The target is azurin from Massilia, a member of a family of small bacterial copper proteins that carry electrons.

Target sequence: MKPPIHLAALAAFAVAASAHAATQQTLETSGFTVKIVQQCEEGNVTCDDVRYTGTSKKTGKAIKLRGKTMHSMAADGVTPGAFQGYVFRSGRVNYTVYADGRLVVTEGKKTLVNQRGEWK

The site is a shallow, mixed surface. One part is the loop Glu42, Gly43, Asn44, Val45 and Thr46, with an acidic residue at one end and a small greasy patch at Val45. A second loop region, from Ala74 to Phe83, offers mostly small or nonpolar residues plus the acidic Asp76. Thr23 and Gln25 lie on strands, and Trp119 and Lys120 sit near the chain's end.

The binder is a 72-residue miniprotein with three strands and a helix.

Starting design: GKVTRVLFAADSKALPNGRYNVYLELLAYVNGKIVPISQKLVEDVTKEEAKRIKREYREEGKRIFREVREAN

Predicted structure:
């Protein structure tokens, strides 16, 4: 009995759709639970698709925002540099989540929230 | 604290003369916090060198991360 002729069909690799390339963090401050999800693929320095969910511990109400990573400038003055945290905007309200765990919310010159938390 | 993940991140920026700068960053996740560990700027390389530098940096990062995770 002769061995079968080589089948040259290349088995297609099943490409698993990765809905979980996202990086998730949770920050707990005295007043808020903040969840942050970076939607960008890994390997890049910056991400312009970051999702914020902030839940008030006092009221239980939550808000959802879209923003981006915040960076210094590299030594060349033009290339985005070191990761410093995240920035989000809701109308005239700016939300900043620093890498060291501080949540700052401002509206114009008014500081509405300034709380240090703990990353979980 | 416990390191749960490392990320080797790379971006490049085109210069007016058609060459590139490449920014390389090492990030660690420590108890859910992102901690910048090191940064390097590689200046004035060709487009192909920039692509190679970014690719090799990311691939080395994946190898090192597996070693760190297995040690913890």
């Amino acid at each position: 009995m002769k061995p079968p002729i080589h089948l040259a069909a290349l088995a297609a690799f099943a490409v698993a759709a990765s809905a979980h390339a996202a990086t998730q963090q949770t920050l707990e401050t005295s007043g808020f639970t903040v969840k942050i999800v970076q939607q960008c693929e890994e390997g890049n320095v910056t991400c312009d698709d970051v999702r914020y969910t902030g839940t008030s511990k006092k009221t239980g109400k939550a808000i959802k925002l879209r923003g981006k990573t915040m960076h210094s400038m590299a030594a060349d003055g033009v290339t985005p540099g070191a990761f410093q945290g995240y920035v989000f905007r809701s109308g005239r309200v700016n939300y900043t989540v620093y890498a060291d765990g501080r949540l700052v919310v401002t509206e114009g010159k008014k500081t509405l929230v300034n709380q240090r938390g703990e990353w979980k | 604290g416990k390191v749960t993940r490392v990320l080797f991140a790379a971006d490049s920026k085109a210069l007016p003369n058609g060459r590139y700068n490449v920014y390389l960053e090492l990030l660690a996740y420590v108890n859910g916090k992102i901690v910048p560990i090191s940064q390097k700027l590689v200046e004035d390389v060709t487009k192909e060198e920039a692509k190679r530098i970014k690719r090799e940096y990311r691939e080395e990062g994946k190898r090192i991360f597996r070693e760190v995770r297995e040690a913890n």

Strand 1 of the binder runs along the Glu42–Thr46 loop. Arg5 pairs with the target's Glu42 and hydrogen-bonds to Thr23, Ala9 rests on Val45, Ala10 forms a backbone-to-backbone hydrogen bond with Gly43, and Asp11 hydrogen-bonds to the backbone of Val45 and Thr46. On strand 2, Tyr23 covers Val45, Ala74 and Gly81, while Glu25 hydrogen-bonds to the backbone of Phe83. On strand 3, Ile34 sits against Gln25 and Phe83. Arg58, on the helix, reaches Gly43 and Asn44.

Every structure and every outcome below was computed; nothing was measured in a laboratory.

### Trial 1: Ala9→Lys + Gln39→Lys

This pair was far inferior by the score, so the starting design remained the best design so far. Ala9, on strand 1, had rested on the target's Val45; Gln39, on strand 3, had only grazed Ala82. The prediction could not place the double mutant reliably, so no new contacts can be read. One plausible reason is size: a long, charged lysine replaced a tiny side chain next to Val45. The two mutations were not separated.

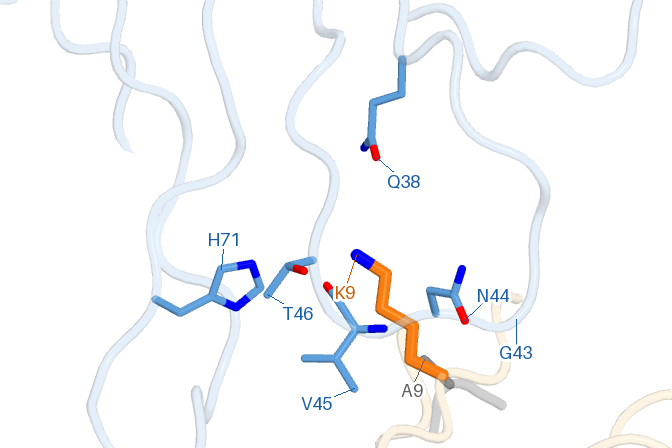
Ala9→Lys laid onto the earlier design's pose, with the old side chain gray, the new one orange and target residues including Gly43, Asn44 and Val45 in blue. Here and below, any dashes link polar atoms that lie close in one sampled model; a bond that most other predictions lack is treated as absent in the text.

### Trial 2: Ala10→Leu + Tyr29→Phe

Predicted affinity was far lower, and the starting design stayed in front. Ala10's backbone had been bonded to the backbone of the target's Gly43, and Tyr29, on strand 2, had lain against Thr23. No trustworthy binding pose came back. Leucine still has a backbone, so the likelier problem at position 10 is its bulk, though the loss of Tyr29's hydroxyl could also have played a part.

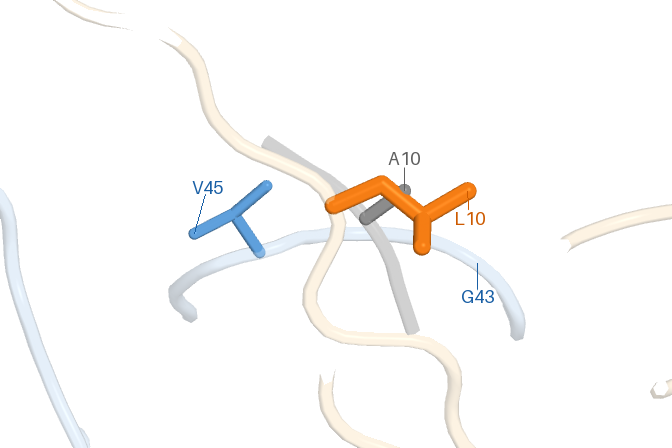
Ala10→Leu beside the target's Gly43 and Val45.

### Trial 3: Arg5→Met + Leu7→Phe

The double mutant was a poorer predicted binder, and the best design so far did not change. Arg5 had made a salt bridge with the target's Glu42 and a hydrogen bond to Thr23; Leu7 had only brushed Glu42 and Gly43. The new arrangement was too uncertain to interpret. Methionine carries no charge, so it cannot replace the salt bridge, which probably hurt. What phenylalanine did at position 7 remains unknown.

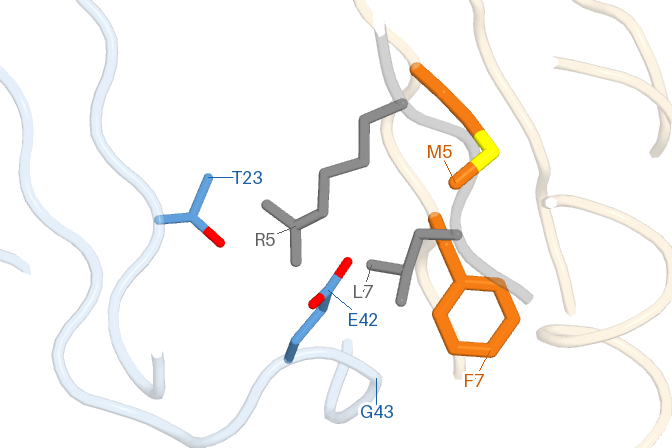
Arg5→Met and Leu7→Phe near the target's Thr23, Glu42 and Gly43.

### Trial 4: Gln39→Trp + Asp44→Asn + Ile64→Val

This triple mutant was superior by the score and became the best design so far. The contacts do not explain why. Gln39 had grazed Ala82, and the new tryptophan showed no lasting contact with the target in this model. Positions 44, on strand 3, and 64, on the helix, touched nothing on the target before or after. Arg5 even lost its packing against Glu42, while keeping its salt bridge. Credit belongs to the set, not to any one member.

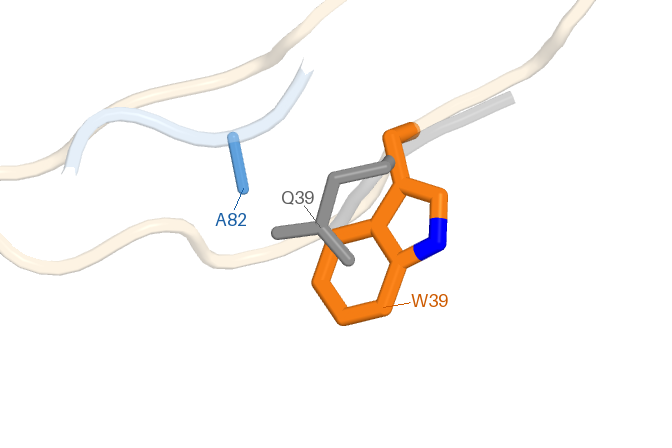
Gln39→Trp near the target's Ala82.

### Trial 5: Ala9→Glu + Glu43→Arg

Here the modelled interaction got weaker, and the trial 4 design was kept. Glu9 did touch more of the target than alanine had, lying against Gly43 and Asn44 as well as Val45. Meanwhile Asp11 lost its packing on Asn44 and its hydrogen bond to the backbone of Val45. Arg43, on strand 3, had no steady partner, like the glutamate it replaced. The larger side chain at position 9 may have disturbed its neighbor Asp11, so the added contact came with a loss.

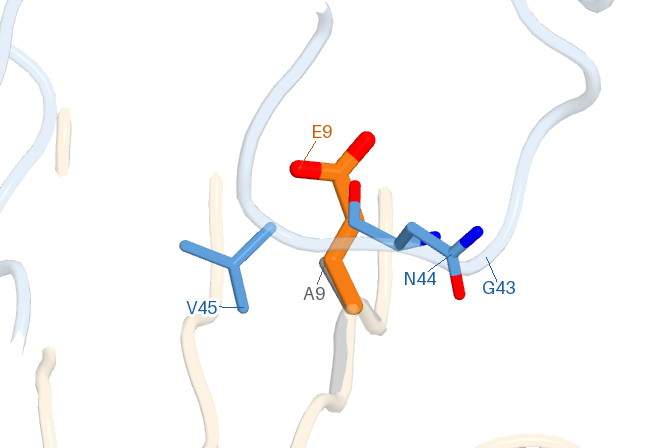
Ala9→Glu with the old binder laid onto the new pose, beside the target's Gly43, Asn44 and Val45.

### Trial 6: Asp11→Val + Tyr23→Met

The pair was predicted to weaken binding greatly, leaving the trial 4 design in place. Asp11 had hydrogen-bonded to the backbone of the target's Val45 and Thr46, and Tyr23 had covered Val45 and Thr79. The mutant gave no dependable pose. Valine has no polar group with which to keep Asp11's hydrogen bonds, and methionine lacks tyrosine's flat aromatic ring. Either change could be responsible.

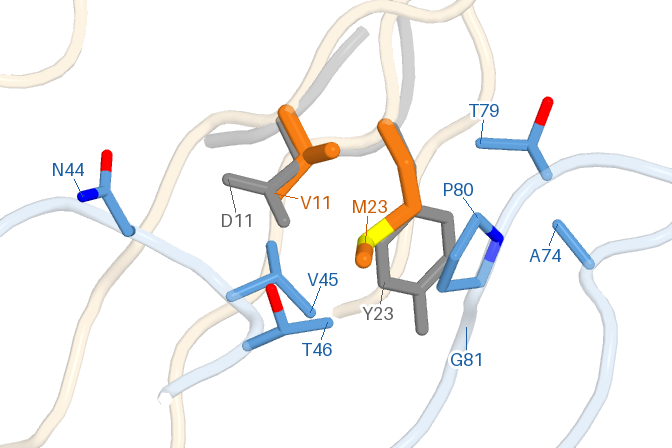
Tyr23→Met and Asp11→Val laid onto the earlier design's pose, near target residues including Val45, Thr46, Thr79 and Pro80.

### Trial 7: Leu7→Glu + Val42→Ile

This was a better predicted binder and became the best design so far. Leu7 had barely met the target's Glu42 and Gly43. Glu7 lay against Glu42 and hydrogen-bonded to the backbone of Gly43. It also brought two negative charges close together, normally unfavorable; the new hydrogen bond may have outweighed that. Ile42, on strand 3, made no steady contact, yet its share cannot be ruled out. Ala9 gained packing on Gly43 while Arg58 lost its own there, and the binder's Glu43 came near the like-charged Asp76.

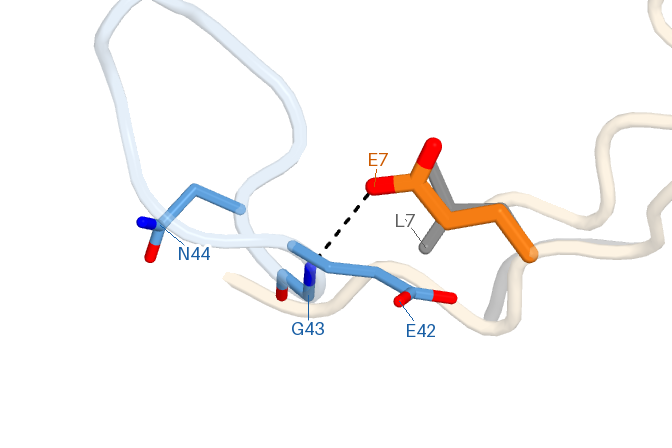
Leu7→Glu beside the target's Glu42, Gly43 and Asn44.

### Trial 8: Arg5→Asp + Glu25→Arg

Predicted affinity fell a long way, and the trial 7 design held its place. Both mutations reverse a charge. Arg5 had been paired with the target's Glu42, where an aspartate would meet repulsion instead. Glu25 had packed on Ala82 and hydrogen-bonded to the backbone of Phe83. With no reliable pose for the mutant, the cost of each reversal cannot be told apart.

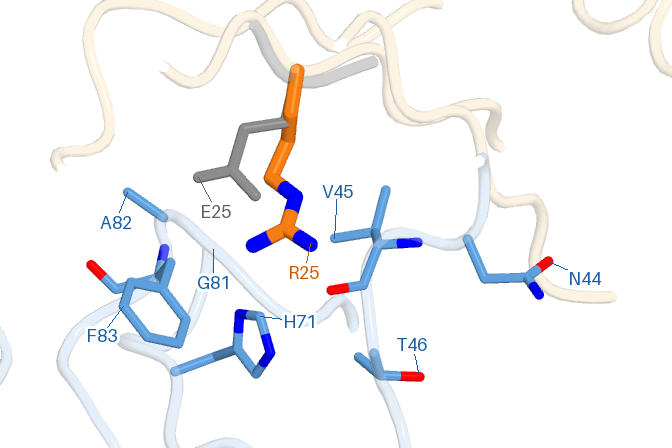
Glu25→Arg laid onto the earlier design's pose, near target residues including His71, Ala82 and Phe83.

### Trial 9: Ala9→Leu + Ile34→Trp + Trp39→Val

The triple mutant was far inferior by the score, so the trial 7 design carried on. By this stage Trp39 had settled onto the target's Ala74 and Gly81 and hydrogen-bonded to the backbone of Pro80. Valine is smaller and cannot make that side-chain hydrogen bond. Ala9 had rested on Gly43, Asn44 and Val45, and Ile34 on Gln25 and Phe83; both received bulkier replacements. The model could not settle on a pose, and the three effects remain tangled.

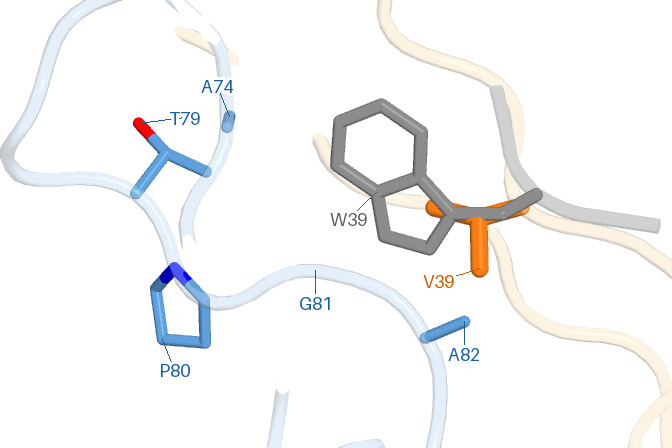
Trp39→Val laid onto the earlier design's pose, near the target's Ala74, Thr79, Pro80, Gly81 and Ala82.

### Trial 10: Glu7→Leu + Asp11→Leu

This pair was a much poorer predicted binder, and the trial 7 design stayed the reference. Glu7 had hydrogen-bonded to the backbone of the target's Gly43, and Asp11 to that of Val45 and Thr46. Leucine can do neither through its side chain, which may be why the prediction no longer gave a confident placement. Position 7 had carried leucine before trial 7, so the result does not show leucine there to be ruinous by itself.

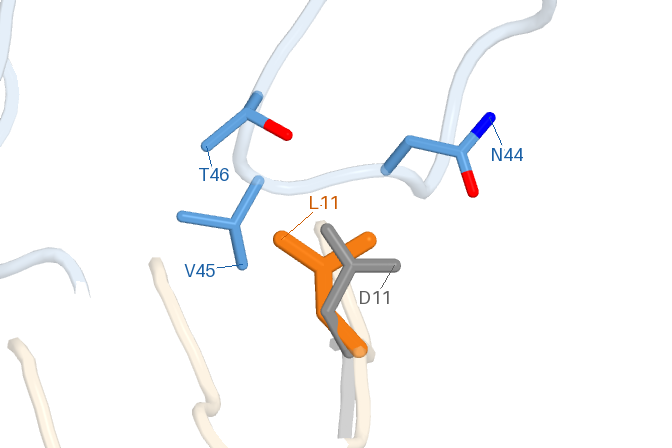
Asp11→Leu laid onto the earlier design's pose, beside the target's Asn44, Val45 and Thr46.

### Trial 11: Tyr23→Phe + Phe65→Val

The modelled interaction got stronger, and this became the best design so far. Phe23 kept the packing Tyr23 had just before, against the target's Val45, Thr79 and Pro80. Tyrosine's hydroxyl was no longer making a listed hydrogen bond, so removing it may have cost little and left a more nonpolar face. Position 65, on the helix, had no steady target contact either way, and Asp11 lost its packing on Asn44. The gain cannot be assigned to one mutation.

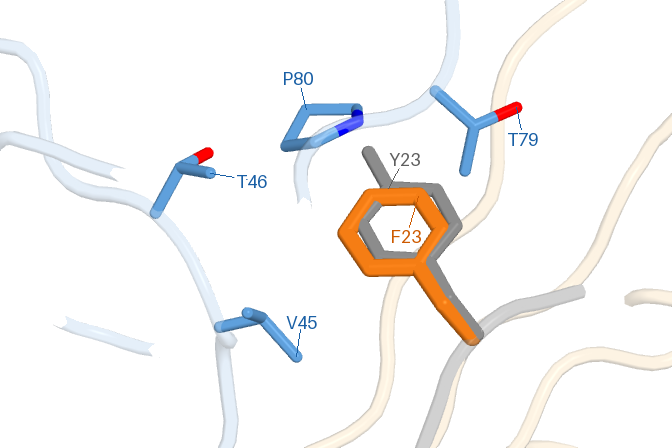
Tyr23→Phe near the target's Val45, Thr46, Thr79 and Pro80.

### Trial 12: Arg5→Ile + Ala10→Phe

The result was a far lower predicted affinity, and the trial 11 design was retained. Isoleucine cannot reproduce Arg5's salt bridge with the target's Glu42 or its hydrogen bond to Thr23. Phenylalanine put a large ring where Ala10 had sat close enough for its backbone to bond with Gly43. Loss of charge and crowding are both reasonable suspects, but no dependable pose exists to weigh them.

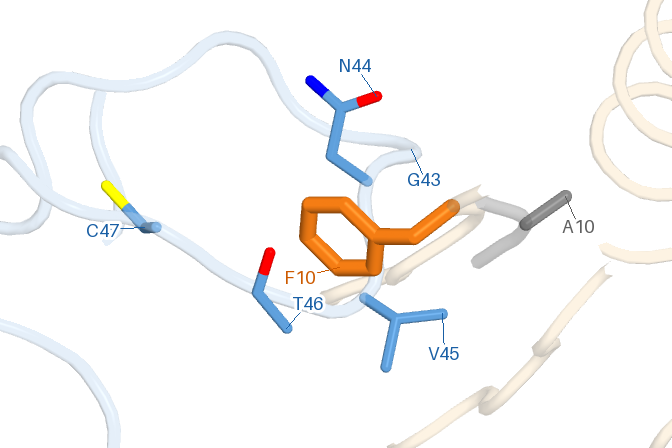
Ala10→Phe laid onto the earlier design's pose, near target residues including Gly43, Asn44 and Val45.

### Trial 13: Arg5→Asp + Glu25→Asp

Binding was predicted to weaken severely, and the trial 11 design was unchanged. Glu25 had packed on the target's Val45 and hydrogen-bonded to the backbone of Phe83. Aspartate keeps the charge but is shorter, so it may not reach as well. Arg5→Asp again set a negative charge near Glu42. The pose was unreliable, and the blame cannot be divided.

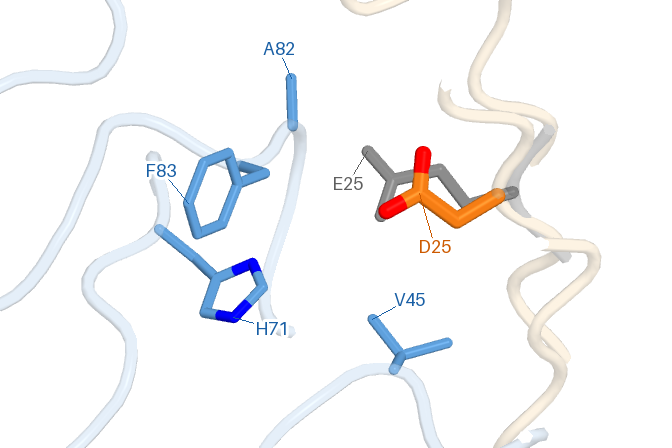
Glu25→Asp near the target's Val45, His71, Ala82 and Phe83.

### Trial 14: Asn31→Val + Ile34→Ala + Pro36→Ile

This set was far inferior by the score; the trial 11 design remained the best design so far. Its contacts could be read. Val31, in a loop, gained packing on the target's Lys120, and Ile36 covered Ala82 as well as Phe83. Ala34, however, only skimmed Gln25 and Phe83, where isoleucine had packed firmly. Glu7 also lost its contacts with Glu42 and Gly43. The smaller side chain at 34 probably left the surface underfilled, though the other two mutations may have contributed.

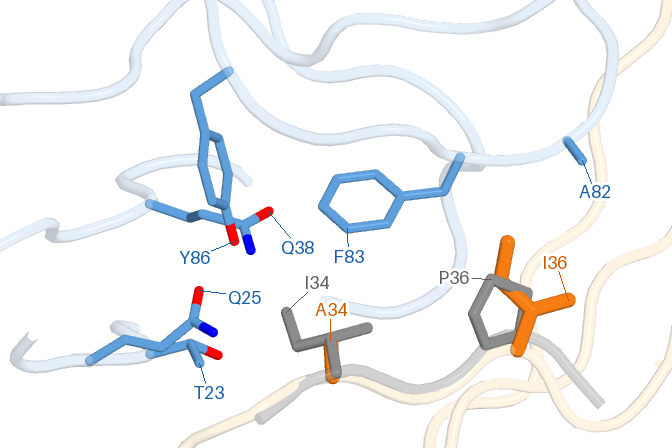
Ile34→Ala and Pro36→Ile near target residues including Gln25, Ala82 and Phe83.

### Trial 15: Lys13→Leu + Trp39→Val

The double mutant was a far poorer predicted binder, so the trial 11 design was kept. Leu13, on strand 1, packed on the target's Val78, which lysine had merely grazed. Val39 only skimmed Ala82, losing Trp39's packing on Ala74 and Gly81 and its hydrogen bond to the backbone of Pro80. The binder shifted, and Arg5's bond to Thr23 and Glu7's contact with Glu42 disappeared. Valine's smaller size may have loosened this edge, but Leu13 was present too.

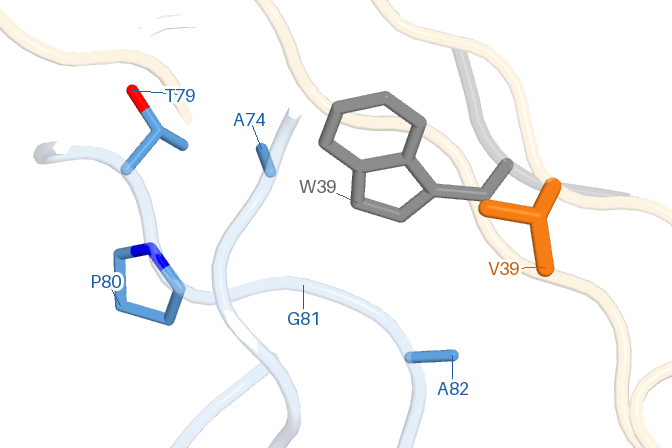
Trp39→Val near the target's Ala74, Thr79, Pro80, Gly81 and Ala82.

### Trial 16: Phe8→Tyr + Ala9→Ile + Leu41→Val

Predicted affinity dropped heavily, and the trial 11 design stayed ahead. Phe8 had just touched the target's Gly43 and Leu41 just touched Thr79, while Ala9 had packed on Asn44 and Val45. Isoleucine is nonpolar, like alanine, but bulkier, so crowding is again a fair guess at position 9. No firm pose was available to test it.

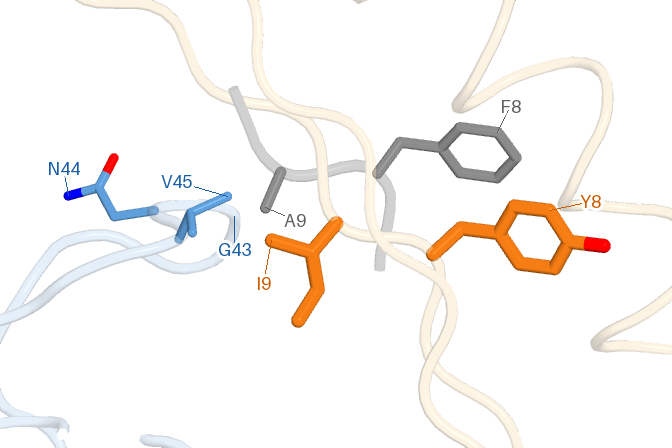
Ala9→Ile and Phe8→Tyr beside the target's Gly43, Asn44 and Val45.

### Trial 17: Glu7→Ser + Leu27→Phe + Pro36→Tyr

This combination was far inferior by the score, and the trial 11 design was not displaced. Glu7 had packed on the target's Glu42 and hydrogen-bonded to the backbone of Gly43; serine is polar but much shorter, so it may fall short. Leu27, on strand 2, had lightly touched Phe83, and Pro36 had packed on it. Both received larger aromatic rings. Without a settled pose, the three cannot be ranked.

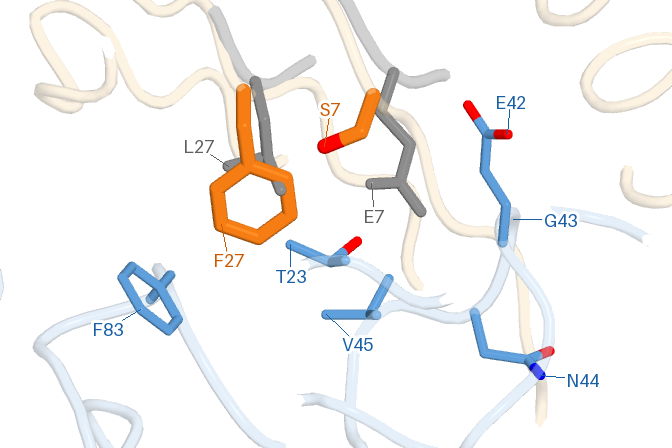
Glu7→Ser and Leu27→Phe laid onto the earlier design's pose, near target residues including Glu42, Gly43 and Phe83.

### The best design overall

The trial 11 design finished as the overall best, and was far superior to the starting design by the score. It carries Leu7→Glu, Tyr23→Phe, Gln39→Trp, Val42→Ile, Asp44→Asn, Ile64→Val and Phe65→Val.

Final design: GKVTRVEFAADSKALPNGRYNVFLELLAYVNGKIVPISWKLIENVTKEEAKRIKREYREEGKRVVREVREAN

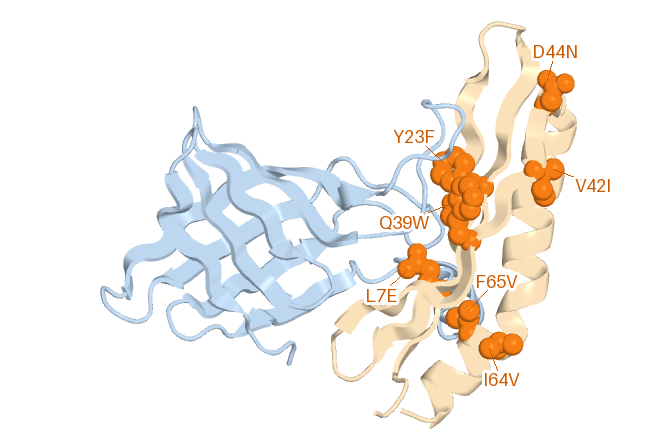
The whole final complex, with the target in pale blue, the binder in pale orange and the side chains that differ from the start as orange spheres.

### What this target wants from a binder

The predictions favor a first strand that fits closely along the target's Glu42–Thr46 loop. Position 5 wants a positive charge facing Glu42: methionine, isoleucine and aspartate all appeared in losing sets. Position 7 did best with glutamate, which can hydrogen-bond to Gly43's backbone despite the nearby Glu42. Positions 9 and 10 favor alanine, as every larger replacement belonged to a set that scored worse. Position 11 favors aspartate, whose polar side chain bonds to the loop; valine and leucine both came with heavy losses.

On strand 2, position 23 favors a flat aromatic side chain over Val45, Thr79 and Pro80, and position 25 favors glutamate, with its charge and length intact. On strand 3, position 34 suits isoleucine, since both alanine and tryptophan came in losing sets, and position 39 favors tryptophan over the Ala74–Ala82 region. Proline at 36 was also better left alone.

The things to avoid are bulk at 9 and 10, negative charge at 5, greasy side chains at 11, and small ones at 34 and 39. New contacts alone are no guarantee: several losing variants gained some while losing others. Because every trial combined mutations, these are leanings rather than isolated effects. Asn21, Gly32, Lys33 and Arg58 also touch the target in the final model, but were never varied, so their importance remains open.